The target was xylose isomerase from Bacillota.

Target sequence: MKYATRINSFLRFDSNLLNAFQSIGAIEGVDYVDLNYPEHFADYDIEVIKAKMEECGLKCNAINLRFRDKYIGGEFGNHEPSISQDAIALCREAADACRRLGGNQMIIWLGFDGFDYSFQIDYVSYWNRIVKAFRDVCDYSGVPVSIEYKPYEERVHAFIDSFGTAVSVLHDVDRENLGVTLDFCHMLMKKENPAFAAAWLLERGKLYNIHLNDGEGSTDDGLMVGTVNFWKTVEVMYYLKKYDFQGVIYFDTFPKREKAVEECEANIRMCRRIEQLIDTYGLCRMEKVVEQNDAVAVSNMMVALL

Starting minibinder sequence: SKAEEEVKELVRQARYLISDSEDGHHGPAERREIADRGRDLYRKLSQYPPTEKVKEFKERLEVLIERFSR

A model of the two together, with the target as the first chain:
């Protein structure tokens, strides 16, 4: 498995991006980072960033779009055409940065597209603007583009709020370079099964990235991998192995009382232990248990994995 | 100059505080910590001439402080 970690966890007490690369690159098992556009490009020229990442043995996994300030009323679907066009332009700039860094993809999370009240938006017009914007971005991009979704917190109702809605947008946009980024905690917030979403997308070659973390189900907690929902985490890892996932596992975890290096190391240890459990028990043996559709057989397998 | 470098560092700290505060869910204790850090940066920036950059980040910190002081 390939791993990337959250840069902002390393910037909390030292705002120097280049120092963050050095700290992250020293962590055994981390070979990738994601970068936030535009904020991670504010202090250093992109060639300086690229050179420091190479020095530290780090590759760019993804460029994450960060829509700020003027987008609080919406990004792609915003009622004001000039703001929607600015959001598309920002994505085009981020795609250019992704190509210059040799990044694997650009990730678009439309946290402010949505509504808070009945009658606040025209749902069909909003949908059509989002689809049209994704088509524009995908046609320009020159790199894979992925939709990340989250059900709420930035809005009472995010517009792309669920696996079903994300897949419907994917279908209507209809571009070969569009896929999905799944966040484990965001799926818990909608009471979705993370492994179901992962399996569906893996079978179709549309799982571009996965954000691993954990949570209690109501908020975007960003807890360490596998610490709350262990068996759901094992199930996700089972499907990543079953389909030979070639992407990067990104740790979208929020160290609040933890040191960033130690938190990242803990996430890696958990992922490696889960992989070892699967490998020792046998992926083919797990497949046979799944084929039985037998809850007691599943329980017995879980006991044997421990 | 030394003053220019000091402002650049404070601006960098403010940018990343603002960015990090927008990620995930924040409980009451963390909300207070974010507001306290915002007030500290605002106070430090206020000791420099009100250039465009200083004004910009003082305004953004005011928004952050109000949001996290509730």
């Amino acid at each position: 498995m390939k791993y990337a970690t959250r840069i902002n966890s390393f910037l909390r007490f030292d705002s120097n991006l280049l120092n963050a690369f050095q700290s992250i690159g020293a962590i055994e098992g981390v070979d990738y980072v994601d970068l936030n556009y535009p904020e991670h490009f504010a202090d250093y020229d992109i060639e300086v960033i690229k050179a420091k990442m190479e020095e530290c043995g780090l590759k760019c996994n993804a460029i994450n779009l960060r829509f700020r300030d003027k987008y609080i009323g919406g990004e792609f679907g915003n009622h004001e055409p000039s703001i929607s066009q600015d959001a598309i332009a920002l994505c085009r700039e981020a795609a250019d940065a992704c190509r210059r860094l040799g990044g694997n993809q650009m990730i678009i999370w439309l946290g402010f597209d949505g509504f808070d009240y009945s009658f606040q938006i025209d749902y069909v017009s909003y949908w059509n603007r989002i689809v049209k914007a994704f088509r524009d971005v995908c046609d320009y991009s020159g790199v894979p583009v992925s939709i990340e979704y989250k059900p709420y917190e930035e809005r009472v109702h995010a517009f792309i709020d669920s696996f079903g809605t994300a897949v419907s947008v994917l279908h209507d946009v209809d571009r070969e370079n569009l896929g999905v980024t799944l966040d484990f905690c965001h799926m818990l917030m909608k009471k979705e099964n993370p492994a179901f979403a992962a399996a569906w997308l893996l079978e179709r070659g549309k799982l571009y990235n996965i954000h691993l973390n954990d949570g209690e189900g109501s908020t975007d907690d960003g807890l360490m991998v596998g610490t709350v929902n262990f068996w759901k985490t094992v199930e996700v890892m089972y499907y990543l192995k079953k389909y030979d996932f070639q992407g990067v596992i990104y740790f979208d975890t929020f160290p609040k009382r933890e040191k960033a290096v130690e938190e990242c190391e803990a996430n890696i240890r958990m992922c490696r232990r889960i992989e070892q459990l699967i490998d020792t028990y046998g992926l083919c043996r797990m497949e046979k248990v799944v084929e039985q559709n037998d809850a007691v057989a599943v329980s017995n397998m879980m006991v044997a994995l421990l | 100059s030394k003053a220019e470098e000091e402002v650049k560092e404070l601006v960098r700290q403010a940018r990343y505080l603002i960015s990090d505060s927008e990620d995930g869910h924040h409980g009451p204790a963390e909300r207070r910590e974010i507001a306290d850090r915002g007030r500290d940066l605002y106070r430090k920036l206020s000791q420099y001439p009100p250039t465009e950059k200083v004004k910009e980040f003082k305004e953004r910190l005011e928004v952050l402080i109000e949001r996290f002081s509730r």

All structures and binding effects described here came from computation rather than measurement.

The first mutant changed H to Y at position 25, in a binder loop. H25 hydrogen-bonded to target E153 and lay against T219, with backbone hydrogen bonds to D220 and K256. Introducing tyrosine left predicted affinity essentially unchanged. Y25 lost the E153 bond but kept the other contacts, suggesting that this bond was dispensable. The starting design remained the baseline.

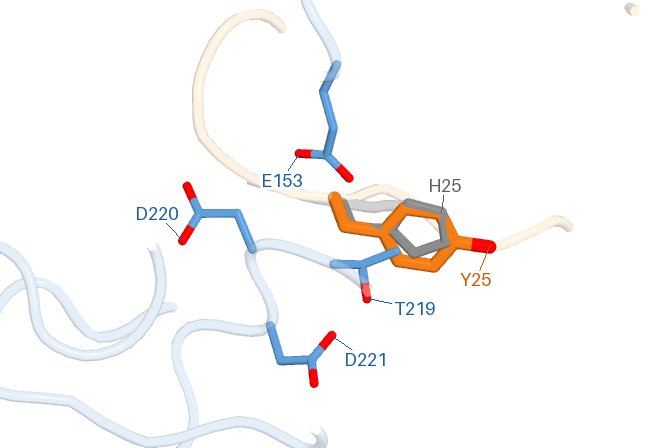
H to Y at position 25, with the old side chain in gray, the new one in orange and target E153, T219, D220 and D221 in blue. The close-ups each come from a single predicted structure, whose polar contacts are dashed; the text counts only contacts that most of the models share.

The next mutant changed the same residue, H to F at position 25. The result was no appreciable shift in modelled binding, and histidine stayed. F25 rested against target E153 and T219 and preserved the backbone bonds, so the site appeared to accept different aromatic rings.

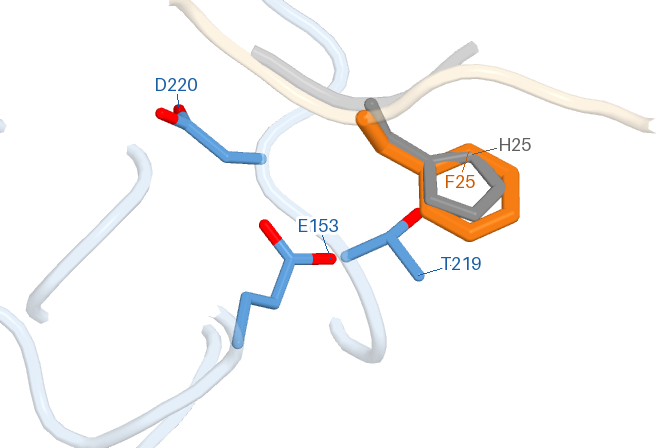
H to F at position 25, with target E153, T219 and D220.

In the binder's second helix, E to L at position 30 replaced a glutamate that lay against target K256 and formed a salt bridge with it. This made for a worse predicted binder and was not retained. Leucine could not be placed reliably, so its contacts offered no explanation, although losing the charge pair was a plausible cause.

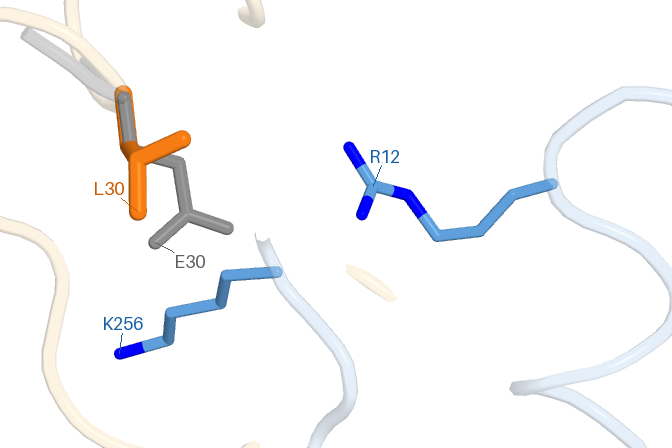
E to L at position 30, with target R12 and K256.

E to D at position 30 shortened the same partner of target K256 while keeping its charge. Introducing aspartate increased predicted affinity. D30 formed salt bridges with both target K256 and R257, suggesting that the shorter side chain positioned its carboxylate better against this basic loop. This mutant became the baseline.

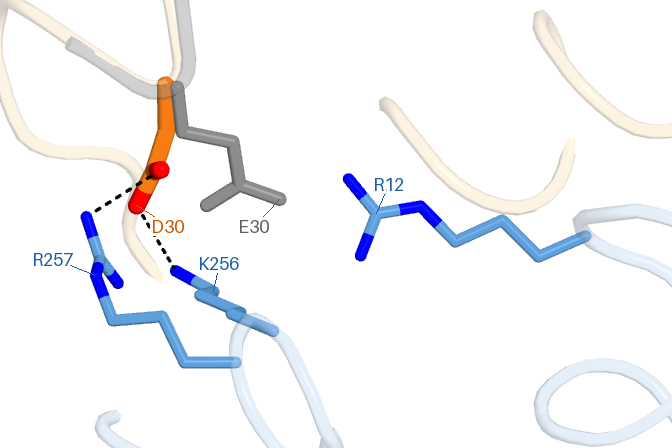
E to D at position 30, with target R12, K256 and R257.

In the first helix, E to F at position 22 replaced a glutamate that contacted target R68 through packing and a salt bridge but also sat near the like-charged D69. Modelled binding improved, and the substitution was carried forward. F22 lay against target R68 and F112, while R68 gained a backbone hydrogen bond with binder S19 and a salt bridge with binder D23. Aromatic packing and relief of charge repulsion probably outweighed the lost ion pair.

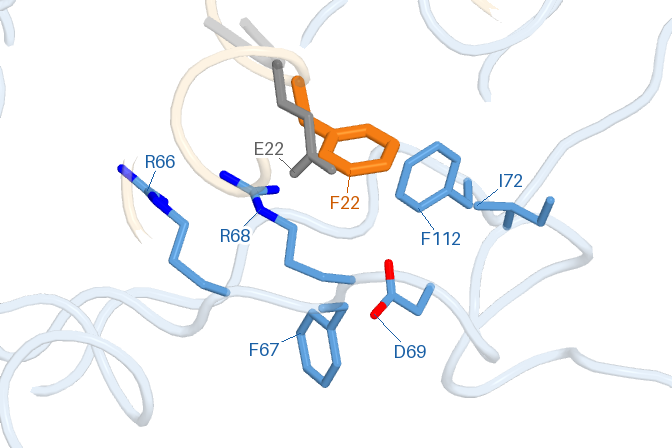
E to F at position 22, with target R66, R68, D69 and F112.

E to R at position 9 reversed the charge of a first-helix residue that hydrogen-bonded to target S15. The binder was predicted to be about as good as the baseline, and glutamate stayed. R9 only grazed S15, implying that the hydrogen bond contributed little.

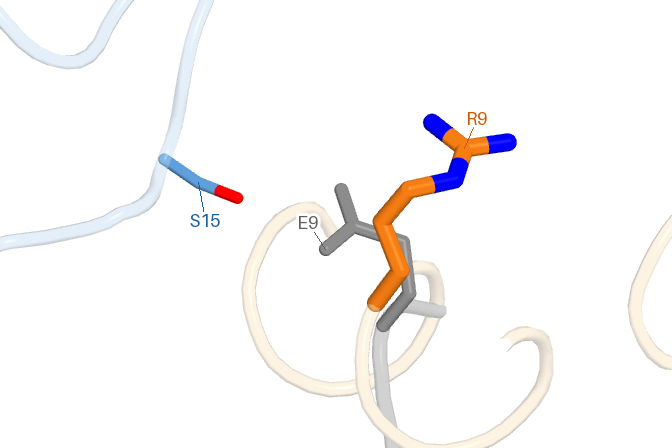
E to R at position 9, with target S15.

F to V at position 22 put a small branched side chain in place of the ring lying against target R68 and F112. Introducing valine decreased predicted affinity, so phenylalanine was kept. V22 touched target R68 and W109 but no longer reached F112, which may have accounted for the decline.

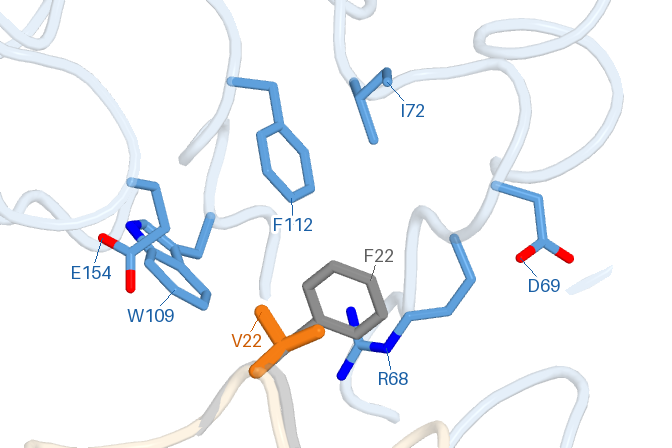
F to V at position 22, with target R68, W109 and F112.

S to D at position 19 added a charge to the first helix, where serine had hydrogen-bonded to target E39 and R68. The outcome was an improvement in computed binding. D19 formed salt bridges with target R66 and R68, backbone hydrogen bonds with both, and hydrogen bonds to N8 and N36. These apparently outweighed the proximity of the acidic target E39 and the loss of the bridge between binder D23 and target R68. The new baseline thus carried D19, F22 and D30.

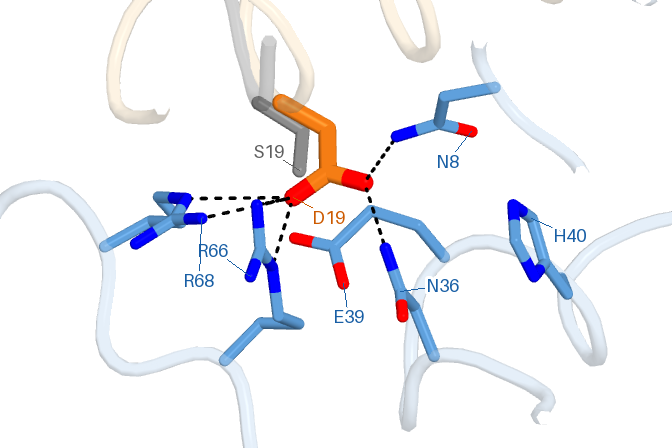
S to D at position 19, with target N8, N36, E39, R66 and R68.

D to E at position 20 lengthened the neighboring acid, which formed a salt bridge with target R6. This made for a comparable binder in the predictions and was not adopted. E20 kept the bridge and added a hydrogen bond to target N8, while binder Y16 shifted from target S15 and H40 to N8 and R12, and binder D19 lost its backbone bond with target R66. The gains and losses may have cancelled.

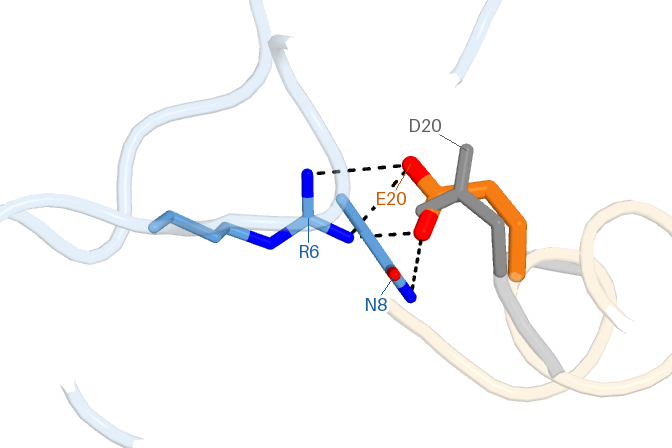
D to E at position 20, with target R6 and N8.

D to F at position 20 exchanged the same partner of target R6 for an aromatic ring. Introducing phenylalanine sharply decreased predicted affinity, and the mutant was dropped. F20 made only marginal contact with R6, and binder H25 no longer packed against target E153. Since glutamate had been tolerated, the likely requirement was a negative charge beside R6, although the ring's bulk may also have mattered.

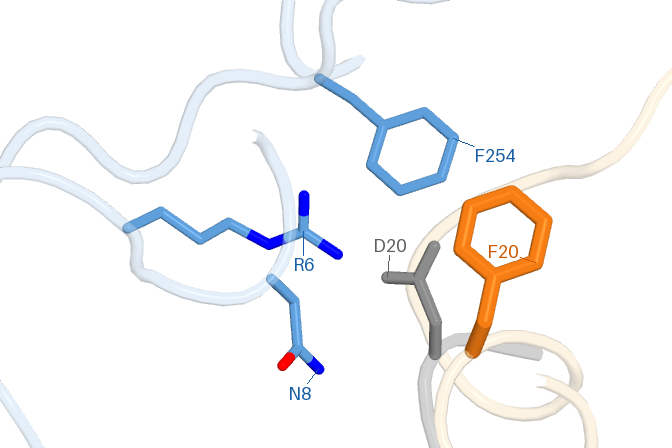
D to F at position 20, with target R6, N8 and F254.

H to R at position 25 replaced the loop histidine, which in this baseline hydrogen-bonded to target E153 and nestled against E153, T219 and D220. Modelled binding declined, and histidine was retained. R25 kept the backbone bonds and gained a hydrogen bond to target T219 and a salt bridge with D221, but lost contact with E153 and packing against D220. Tyrosine had given up E153 without penalty, so the site probably preferred a ring to a long, flexible cation.

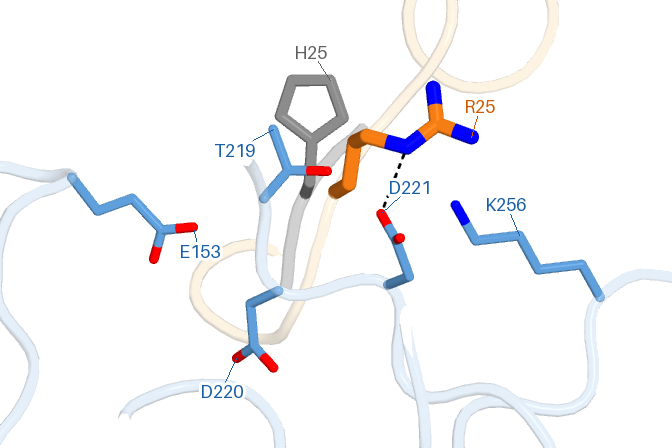
H to R at position 25, with target E153, T219, D220, D221 and K256.

E to Q at position 9 neutralized the glutamate that hydrogen-bonded to target S15. The resulting binder was computed to be on a par with the baseline, which stood. Q9 scarcely reached S15, again suggesting that little depended on this contact.

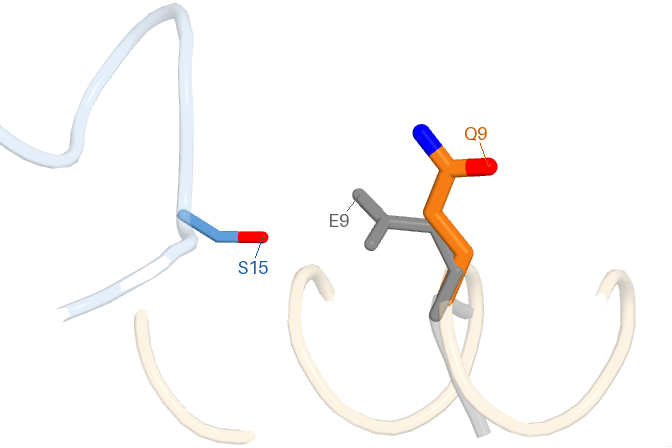
E to Q at position 9, with target S15.

F to I at position 22 replaced the ring contacting target R68 and F112 with a branched side chain larger than valine. Introducing isoleucine lowered predicted affinity, and it was not kept. I22 lay against target R66, R68 and W109 but missed F112. Elsewhere, binder Y16 changed partners and binder R60 came near the like-charged target R68. Together with the valine mutant, this suggested that hydrophobicity alone was insufficient and that reaching F112 mattered.

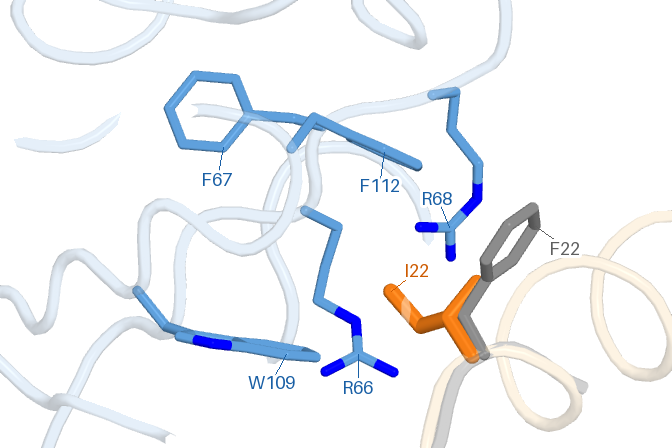
F to I at position 22, with target R66, R68, W109 and F112.

Q to E at position 13 placed a charge on a first-helix residue that only brushed target S15. No real shift in predicted binding followed, and glutamine stayed. E13 was similarly peripheral. Binder E9 lost its bond to target S15 and binder H25 lost packing against target E153 and D220, apparently at little cost.

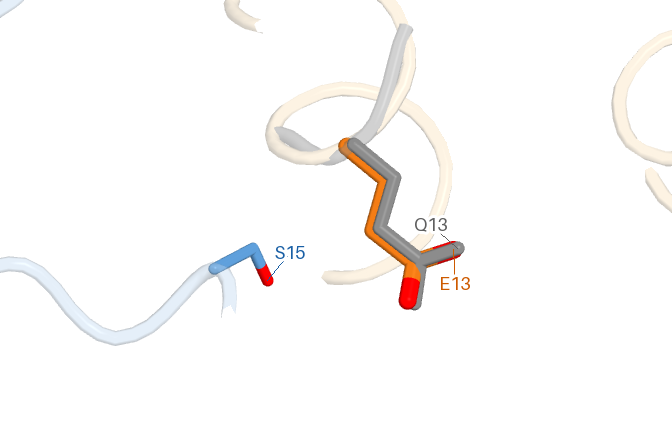
Q to E at position 13, with target S15.

E to R at position 9 was tested again, now with binder D19 present, replacing the hydrogen-bond partner of target S15. It made for an essentially unchanged binder in the predictions and was not adopted. As before, R9 hardly met S15, consistent with a position indifferent to charge.

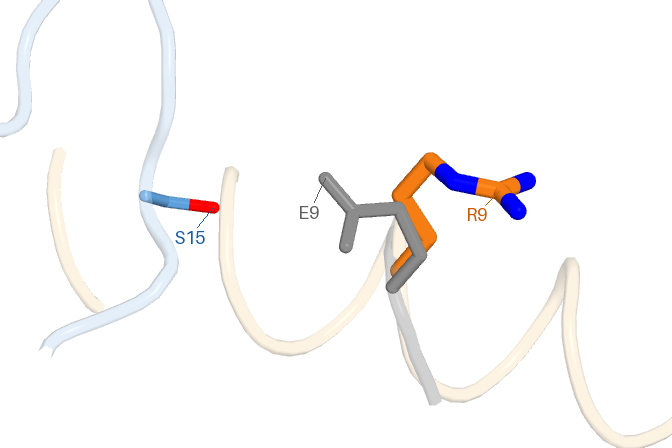
E to R at position 9 in the baseline carrying D19, with target S15.

In the third helix, R to Q at position 60 replaced an arginine that formed a salt bridge with target D69. Introducing glutamine left expected affinity about the same, and the baseline was kept. Q60 made only glancing contact with D69, so the bridge probably offered little net benefit.

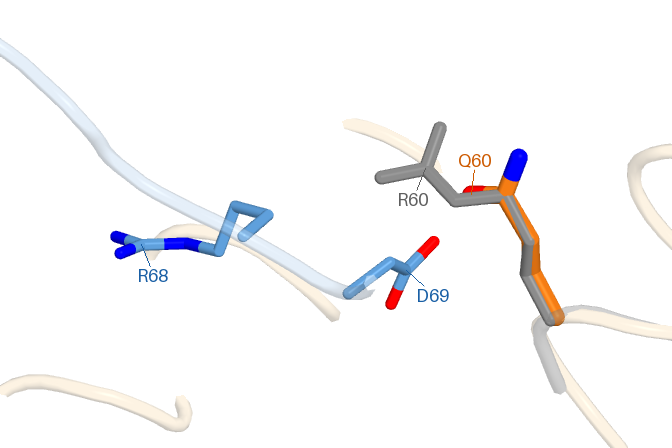
R to Q at position 60, with target R68 and D69.

The best design combined E to D at position 30, E to F at position 22 and S to D at position 19. It was predicted to bind far better than the starting design, and its interface was modelled with confidence.

Final sequence: SKAEEEVKELVRQARYLIDDSFDGHHGPADRREIADRGRDLYRKLSQYPPTEKVKEFKERLEVLIERFSR

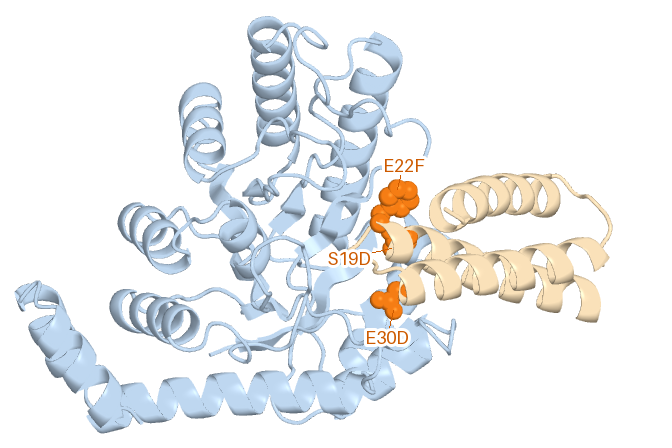
The final complex, with the target in pale blue, the binder in pale orange and the substituted binder side chains D19, F22 and D30 as orange spheres.

Overall, the predictions favored a binder that presented carboxylates to the target's basic residues: aspartate at position 19 for R66 and R68, aspartate or glutamate at position 20 for R6, and aspartate at position 30 for K256 and R257. Binder D23 fitted this pattern by pairing with target R6 and R66, though it was never varied. The predictions also favored phenylalanine at position 22, against target R68 and F112, and a ring at position 25, where histidine, tyrosine and phenylalanine performed alike. Binder positions 9, 13 and 60 were insensitive to the substitutions tried. The choices to avoid, on predicted binding, were valine or isoleucine at position 22, arginine at position 25, and a hydrophobic residue in place of the acid at position 30 or, above all, position 20.